The starting design is a nanobody that sits against an EfeO-type cupredoxin-like domain-containing protein from unclassified Elusimicrobiota, using mainly CDR1 and CDR3. Changes in binding are computed predictions, as are the structures, and none has been confirmed by experiment. Numbering runs sequentially along each chain, without an antibody scheme.

Target: MNKLWVFFAVLLTVNLANAADMEFTVVAIESEGAKFWIPGSLIVKKGSKVKINRVNAIKSEPNTHGYAIDEFGIKQVIARGEPKAVTFTADKTGLFAIYCHQHPKHIGGQLLVIDK

Starting design: QVQLQESGGGLVMTGGSLRLSCAVSGRTLSNAIFAWFRQAPGKEREFVSGMLWEDGTTYSADSVKDRFTISRDKTKNTVYLQMNSLKPEDTAVYYCAAFVSDSGDDFDLPDVYVYWGQGTQVTVSS

Modelled complex:
Amino acid sequence: MNKLWVFFAVLLTVNLANAADMEFTVVAIESEGAKFWIPGSLIVKKGSKVKINRVNAIKSEPNTHGYAIDEFGIKQVIARGEPKAVTFTADKTGLFAIYCHQHPKHIGGQLLVIDK
Amino acid sequence: QVQLQESGGGLVMTGGSLRLSCAVSGRTLSNAIFAWFRQAPGKEREFVSGMLWEDGTTYSADSVKDRFTISRDKTKNTVYLQMNSLKPEDTAVYYCAAFVSDSGDDFDLPDVYVYWGQGTQVTVSS
């Protein structure tokens, strides 16, 4: 039991001056035996402050599904019923994989960062 | 691409002090958490200390919290680990690591860290 409580300054620095420029919700779902995040591909402009809310709505085992975008340092496991957000600045153009790092055979998606 | 490079390791006597540096190059990560992990031979990597880059909030493992301090210098783009009162059991390879998170949940789990340095050896002798 050496896990520290997360020391967010959970406090209320409520009002960040910097709301996200773009906000997405992606949901892990299961259809006919396949499990995936939808929408699977996202398009943003370079420089955007992007927030991605991940909701795992899959009811079958396993309880968790991964969401990773390596170039932007994103790699989180999302448990059923425990949504997580991540905010980042899309500061590099290109096409970057979005994938489940827990399940390598999952058909993944893409983040496209365009300059214009 | 973010690159992490540790330096400052070496041999030090019990009771001594050492400061590790982690130079951060490439793109700047938004909402980055930086941490030090260590791995002694035959043991699992273990969390040492971590920090939110933006505001400087820190967390440390109980075993080191009174002896080790993580810090950063934003102008040099560098993360530090100040290690005081060193003991032989602190002997390990020390790794700098980073990932992005709004919440900082799981900051002590190696699996959430996306970027890793190559490590620097610290040896504490009697």

The site comprises two stretches of target strand, I74–Q76 and K84–T89, with loop residues D70–G73 and D91 beside them. In CDR1, R27 forms salt bridges with target E71 and D91 and rests on F72, while S30 and N31 hydrogen-bond to the target backbone at T89 and T87. In CDR3, V100 pairs backbone to backbone with target G73, D102 bonds to T87, and D106 forms a salt bridge with K84. Binder V114 lies across target D70, G73 and K75, with D111 and Y115 adding hydrogen bonds on either side.

Step 1. With N31T and D106N, the binder is predicted to hold the target less firmly. The first substitution shortens the side chain that bonds to the backbone of target T87, and the second removes the charge paired with target K84. The variant has no reliable pose, so either loss could be responsible. The starting design remains the current lead.

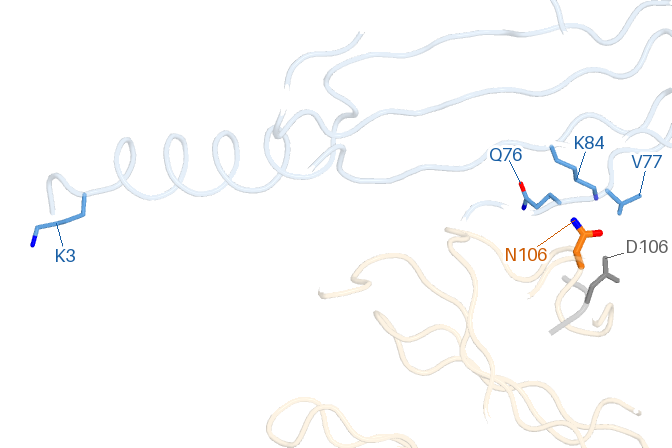
D106N near target Q76, V77 and K84, with the old side chain gray, the new one orange and target residues blue. Each close-up shows one of several predicted models, with close polar atoms joined by dashes; the description keeps to bonds found in a majority of the models.

Step 2. S30R with Y59L is worth a look, because the pair impairs predicted binding. Binder S30 bonds to the backbone of target T89, whereas Y59 in CDR2 has no lasting contact. A long arginine may fit poorly where a small hydroxyl meets backbone, but the variant's placement is too uncertain to confirm this. Both are dropped.

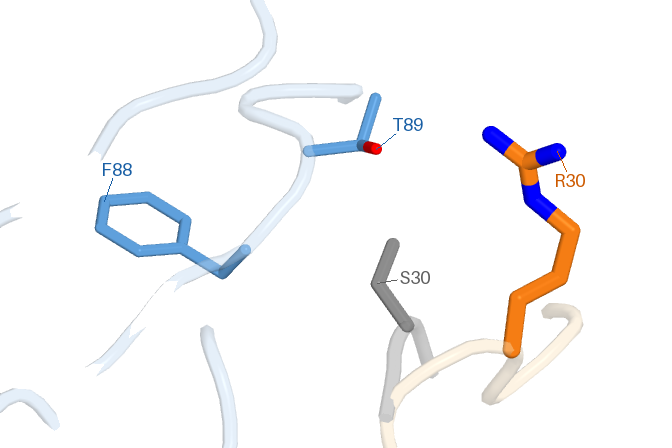
S30R beside target F88 and T89.

Step 3. Predicted affinity after P110G and V112I stands below that of the current lead. Binder P110 has no regular contact, and V112 only grazes target K75. No dependable pose emerges. Trading a rigid proline for glycine could loosen CDR3, though the larger isoleucine may also contribute. Neither is kept.

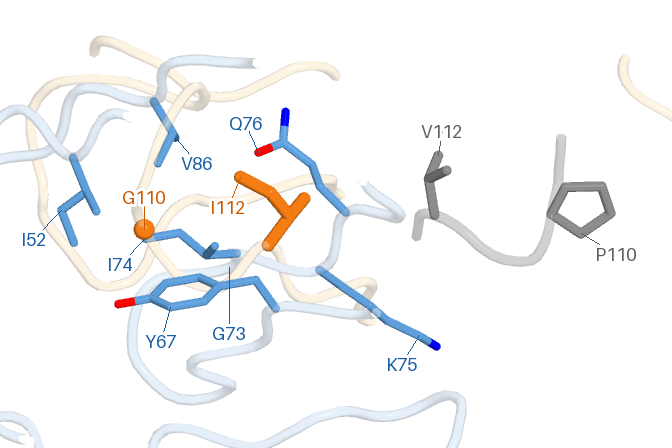
V112I and P110G laid onto the earlier design's pose, with target G73, I74, K75 and Q76.

Step 4. F107A appears beneficial to binding in the prediction. Neither phenylalanine nor alanine holds a contact at this CDR3 position. Elsewhere, binder V100 gains packing on target I74 and S101 bonds to target Q76, while R27 leaves target F72 and S30 loses its bond to T89. Removing the ring may let CDR3 settle closer to the strand. This variant becomes the current lead.

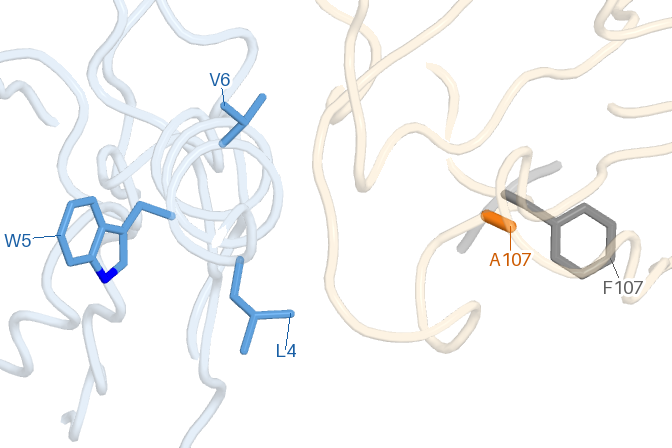
F107A with target L4, W5 and V6.

Step 5. After D111Q and V114F, the computed affinity is much lower. The backbone of binder D111 bonds to target K75, and V114 lies on target G73 and K75. The variant cannot be placed with confidence. A phenyl ring may be too bulky for this close approach, although the substitutions are not tested separately. The current lead is unchanged.

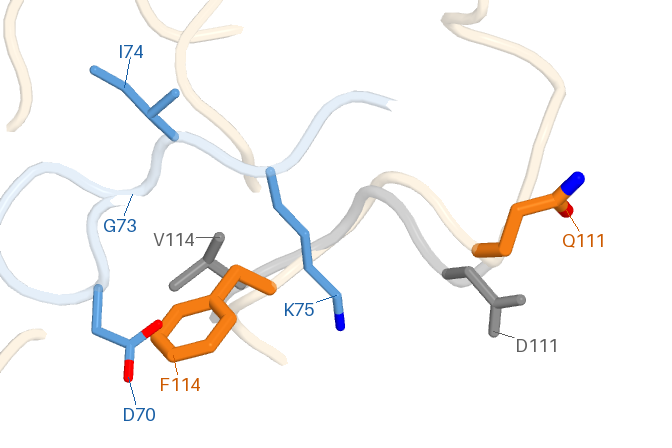
V114F and D111Q near target D70, G73, I74 and K75.

Step 6. The calculation places F99Q with V112N above the current lead. Binder F99 packs against target Q76, whereas the glutamine only brushes G73 and Q76. At binder position 112, the valine's faint contact gives way to asparagine packing on target K75. Binder S30 regains its bond to target T89, and Y115 loses one to the G73 backbone. Amides plausibly suit this polar lysine and glutamine surface, and both are carried forward.

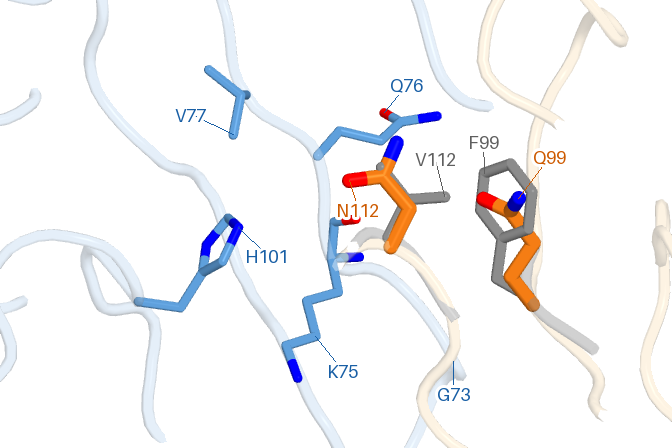
V112N and F99Q around target G73, K75, Q76 and V77.

Step 7. With D108Y and D111M, the binder is expected to hold the target more firmly. Binder position 108 has no persistent contact in either form. At 111, the backbone bond to target K75 is exchanged for methionine packing on target V77 and H101. The backbone of binder V100 now bonds to target Q76 as S101 lets go, and binder D102 gains packing on target A85. The added packing may help, but the credit cannot be divided. Both join the current lead.

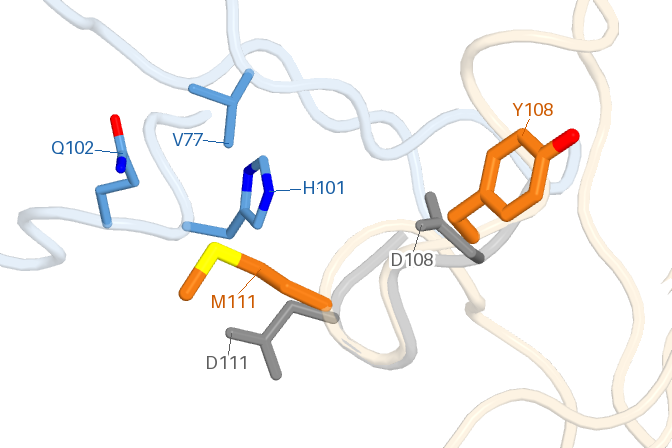
D111M and D108Y with target V77, H101 and Q102.

Step 8. T28P with V114I is worth a look, because the pair sharply impairs modelled binding. Proline at binder position 28 skims target D91, as the threonine does. Isoleucine at 114 keeps the valine's contacts with target D70, G73 and K75 and adds I74. These contacts do not explain the drop. Proline might distort CDR1 next to R27, or isoleucine might crowd the target loop. Both are discarded.

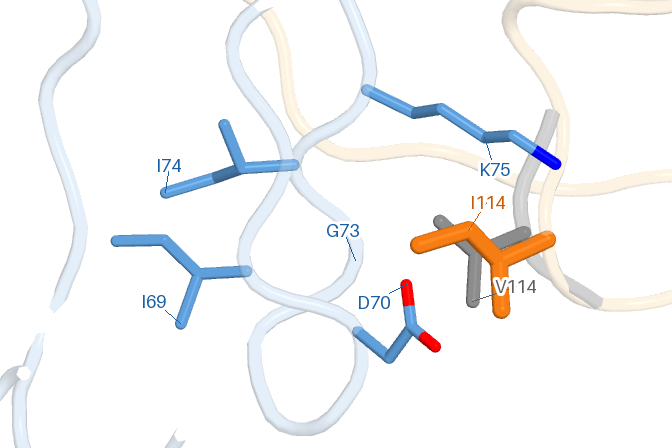
V114I against target D70, G73, I74 and K75.

Step 9. Expected affinity after V100S and S101N stands far below that of the current lead. Binder V100 packs on target G73 and I74 and bonds through its backbone to G73 and Q76, while S101 lightly meets target Q76 and V86. No trustworthy pose remains. Serine could make the same backbone bonds, so lost nonpolar packing or the larger neighbor at 101 is a likelier cause. Neither is retained.

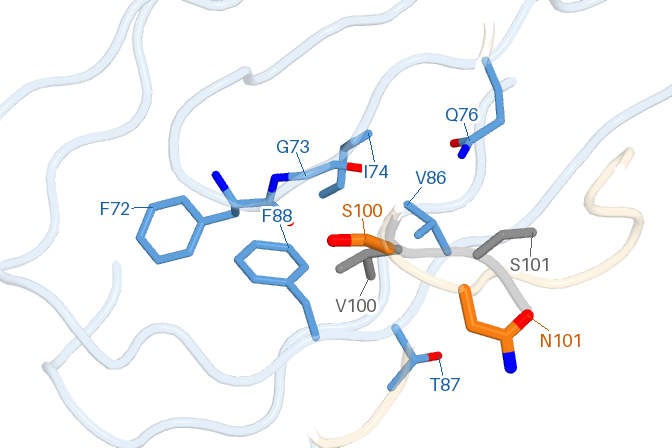
V100S and S101N laid onto the earlier design's pose, among target G73, I74, Q76 and V86.

Step 10. N112D with Y113F appears strongly detrimental to predicted binding. Binder N112 has only glancing contact with target K75, Q76 and V77, and Y113 with K75. One substitution adds a negative charge and the other removes a hydroxyl, leaving the pose unresolved. Such faint contacts do not account for the loss, and an acid near a lysine evidently guarantees no gain. The current lead stays.

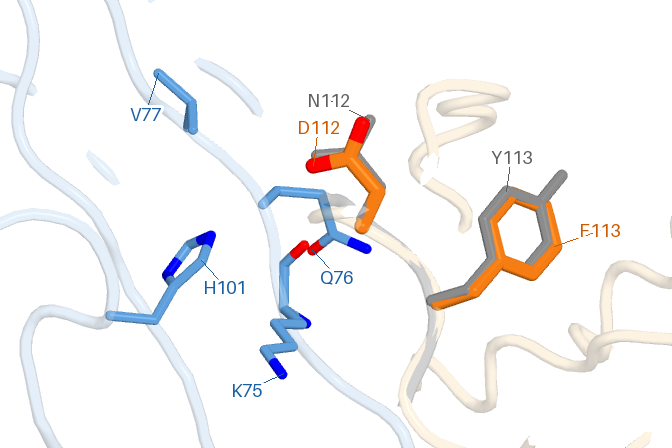
N112D and Y113F laid onto the earlier design's pose, beside target K75, Q76 and V77.

Step 11. After D106Y and Y115R, the modelled affinity is far lower. Binder D106 supplies the salt bridge to target K84, and Y115 rests on target G73 while bonding to the backbone of D70 and E71. The model finds no convincing arrangement for the variant. Losing either the charge pair or the ring could be costly, even with arginine offered to an acidic loop. Both are set aside.

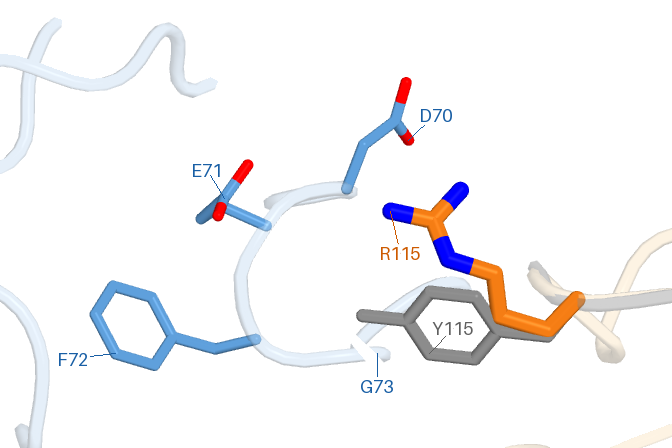
Y115R laid onto the earlier design's pose, near target D70, E71, F72 and G73.

Step 12. The prediction places V100Q with D106L far below the current lead. Glutamine at binder position 100 keeps the valine's contacts, and also reaches target F88 and the T87 backbone. Leucine at 106 packs on target Q76 and K84, and binder D105 takes over the salt bridge. However, binder R27 loses its bond to the target E71 backbone and its packing on D91, and S30 releases target T89. The extra CDR3 contacts may come at the expense of CDR1, and the pair is not kept.

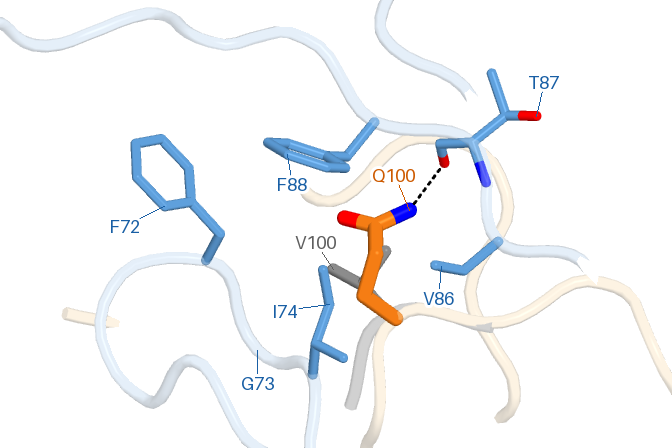
V100Q among target G73, I74, T87 and F88.

Step 13. With L52R, the binder is predicted to hold the target more firmly. This CDR2 position makes no sustained contact as leucine or as arginine. Binder R27 gains packing on target K92, while Y115 loses its packing on target G73. The effect is presumably indirect, since these contacts offer no clear explanation. The variant becomes the current lead.

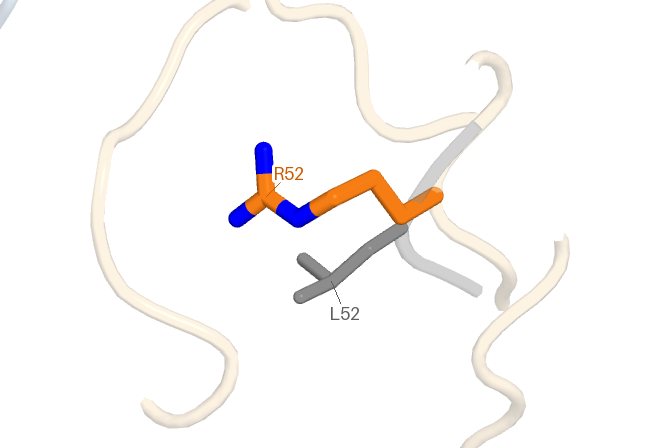
L52R, with no target residue close enough to be drawn.

Step 14. N112I is worth a look, because it impairs computed binding. Isoleucine packs on target K75, where asparagine only brushes K75, Q76 and V77. Binder L29 gains packing on target F72 and S101 bonds to target Q76, but V100 loses its backbone bond to Q76. This single substitution shows a preference for asparagine, perhaps because the branched side chain shifts CDR3 along the strand. N112 stays.

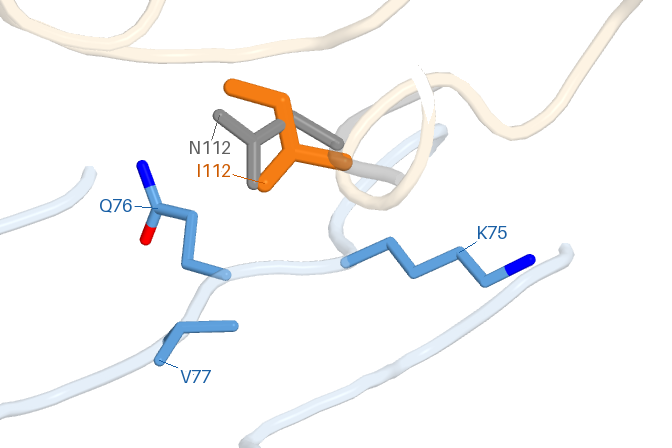
N112I beside target K75, Q76 and V77.

Step 15. Predicted affinity after M111D and Y115F stands above that of the current lead. Restoring aspartate at binder position 111 gives up packing on target V77 and recovers the backbone bond to K75. Phenylalanine at 115 gives up the tyrosine's bonds to the backbone of target D70 and E71 and lies on G73. This suggests that neither the methionine nor the hydroxyl is essential, though their effects are not separated. Both substitutions are kept.

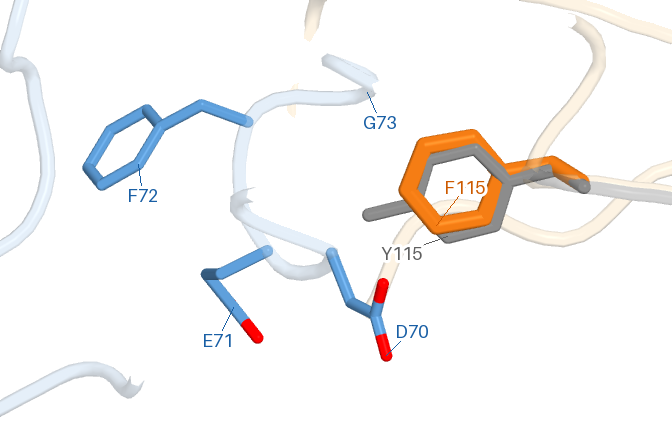
Y115F near target D70, E71, F72 and G73.

The best design overall is the one from step 15, carrying L52R, F99Q, F107A, D108Y, V112N and Y115F. Its interface is modelled with confidence, and its predicted binding is far better than that of the start.

Final design: QVQLQESGGGLVMTGGSLRLSCAVSGRTLSNAIFAWFRQAPGKEREFVSGMRWEDGTTYSADSVKDRFTISRDKTKNTVYLQMNSLKPEDTAVYYCAAQVSDSGDDAYLPDNYVFWGQGTQVTVSS

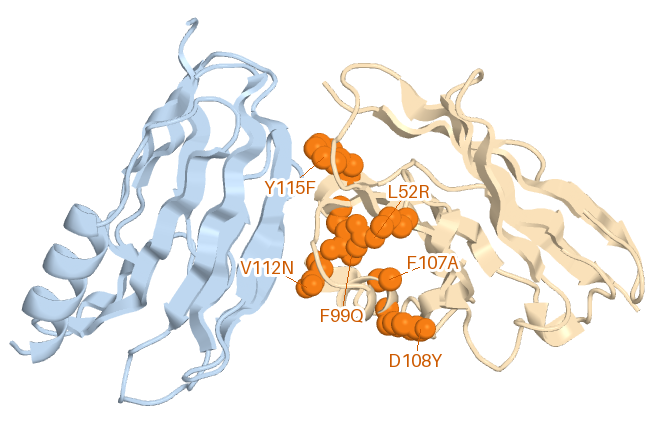
The whole final complex, with the target pale blue, the binder pale orange and side chains that differ from the start as orange spheres.

For this target, the predictions favor a binder that preserves its CDR1 anchors: arginine at 27 between target E71 and D91, and small polar side chains at 30 and 31 for the backbone of target T89 and T87. In CDR3, they favor compact valines at 100 and 114 over target G73 and its neighbors, and an aromatic ring at 115. The best model also keeps aspartates at binder 102, against target T87, at 106, against K84, and at 111, beside K75, with neutral amides at 99 and 112. Positions without direct contact matter too, since alanine at 107 and arginine at 52 each improve predicted binding alone.

The predictions argue against isoleucine at 112. They also discourage replacing V100, enlarging V114, removing the charge at 106 or altering the CDR1 anchors, although that evidence comes from paired substitutions. Extra contacts are not in themselves favored, especially when the existing backbone hydrogen bonds are lost in exchange.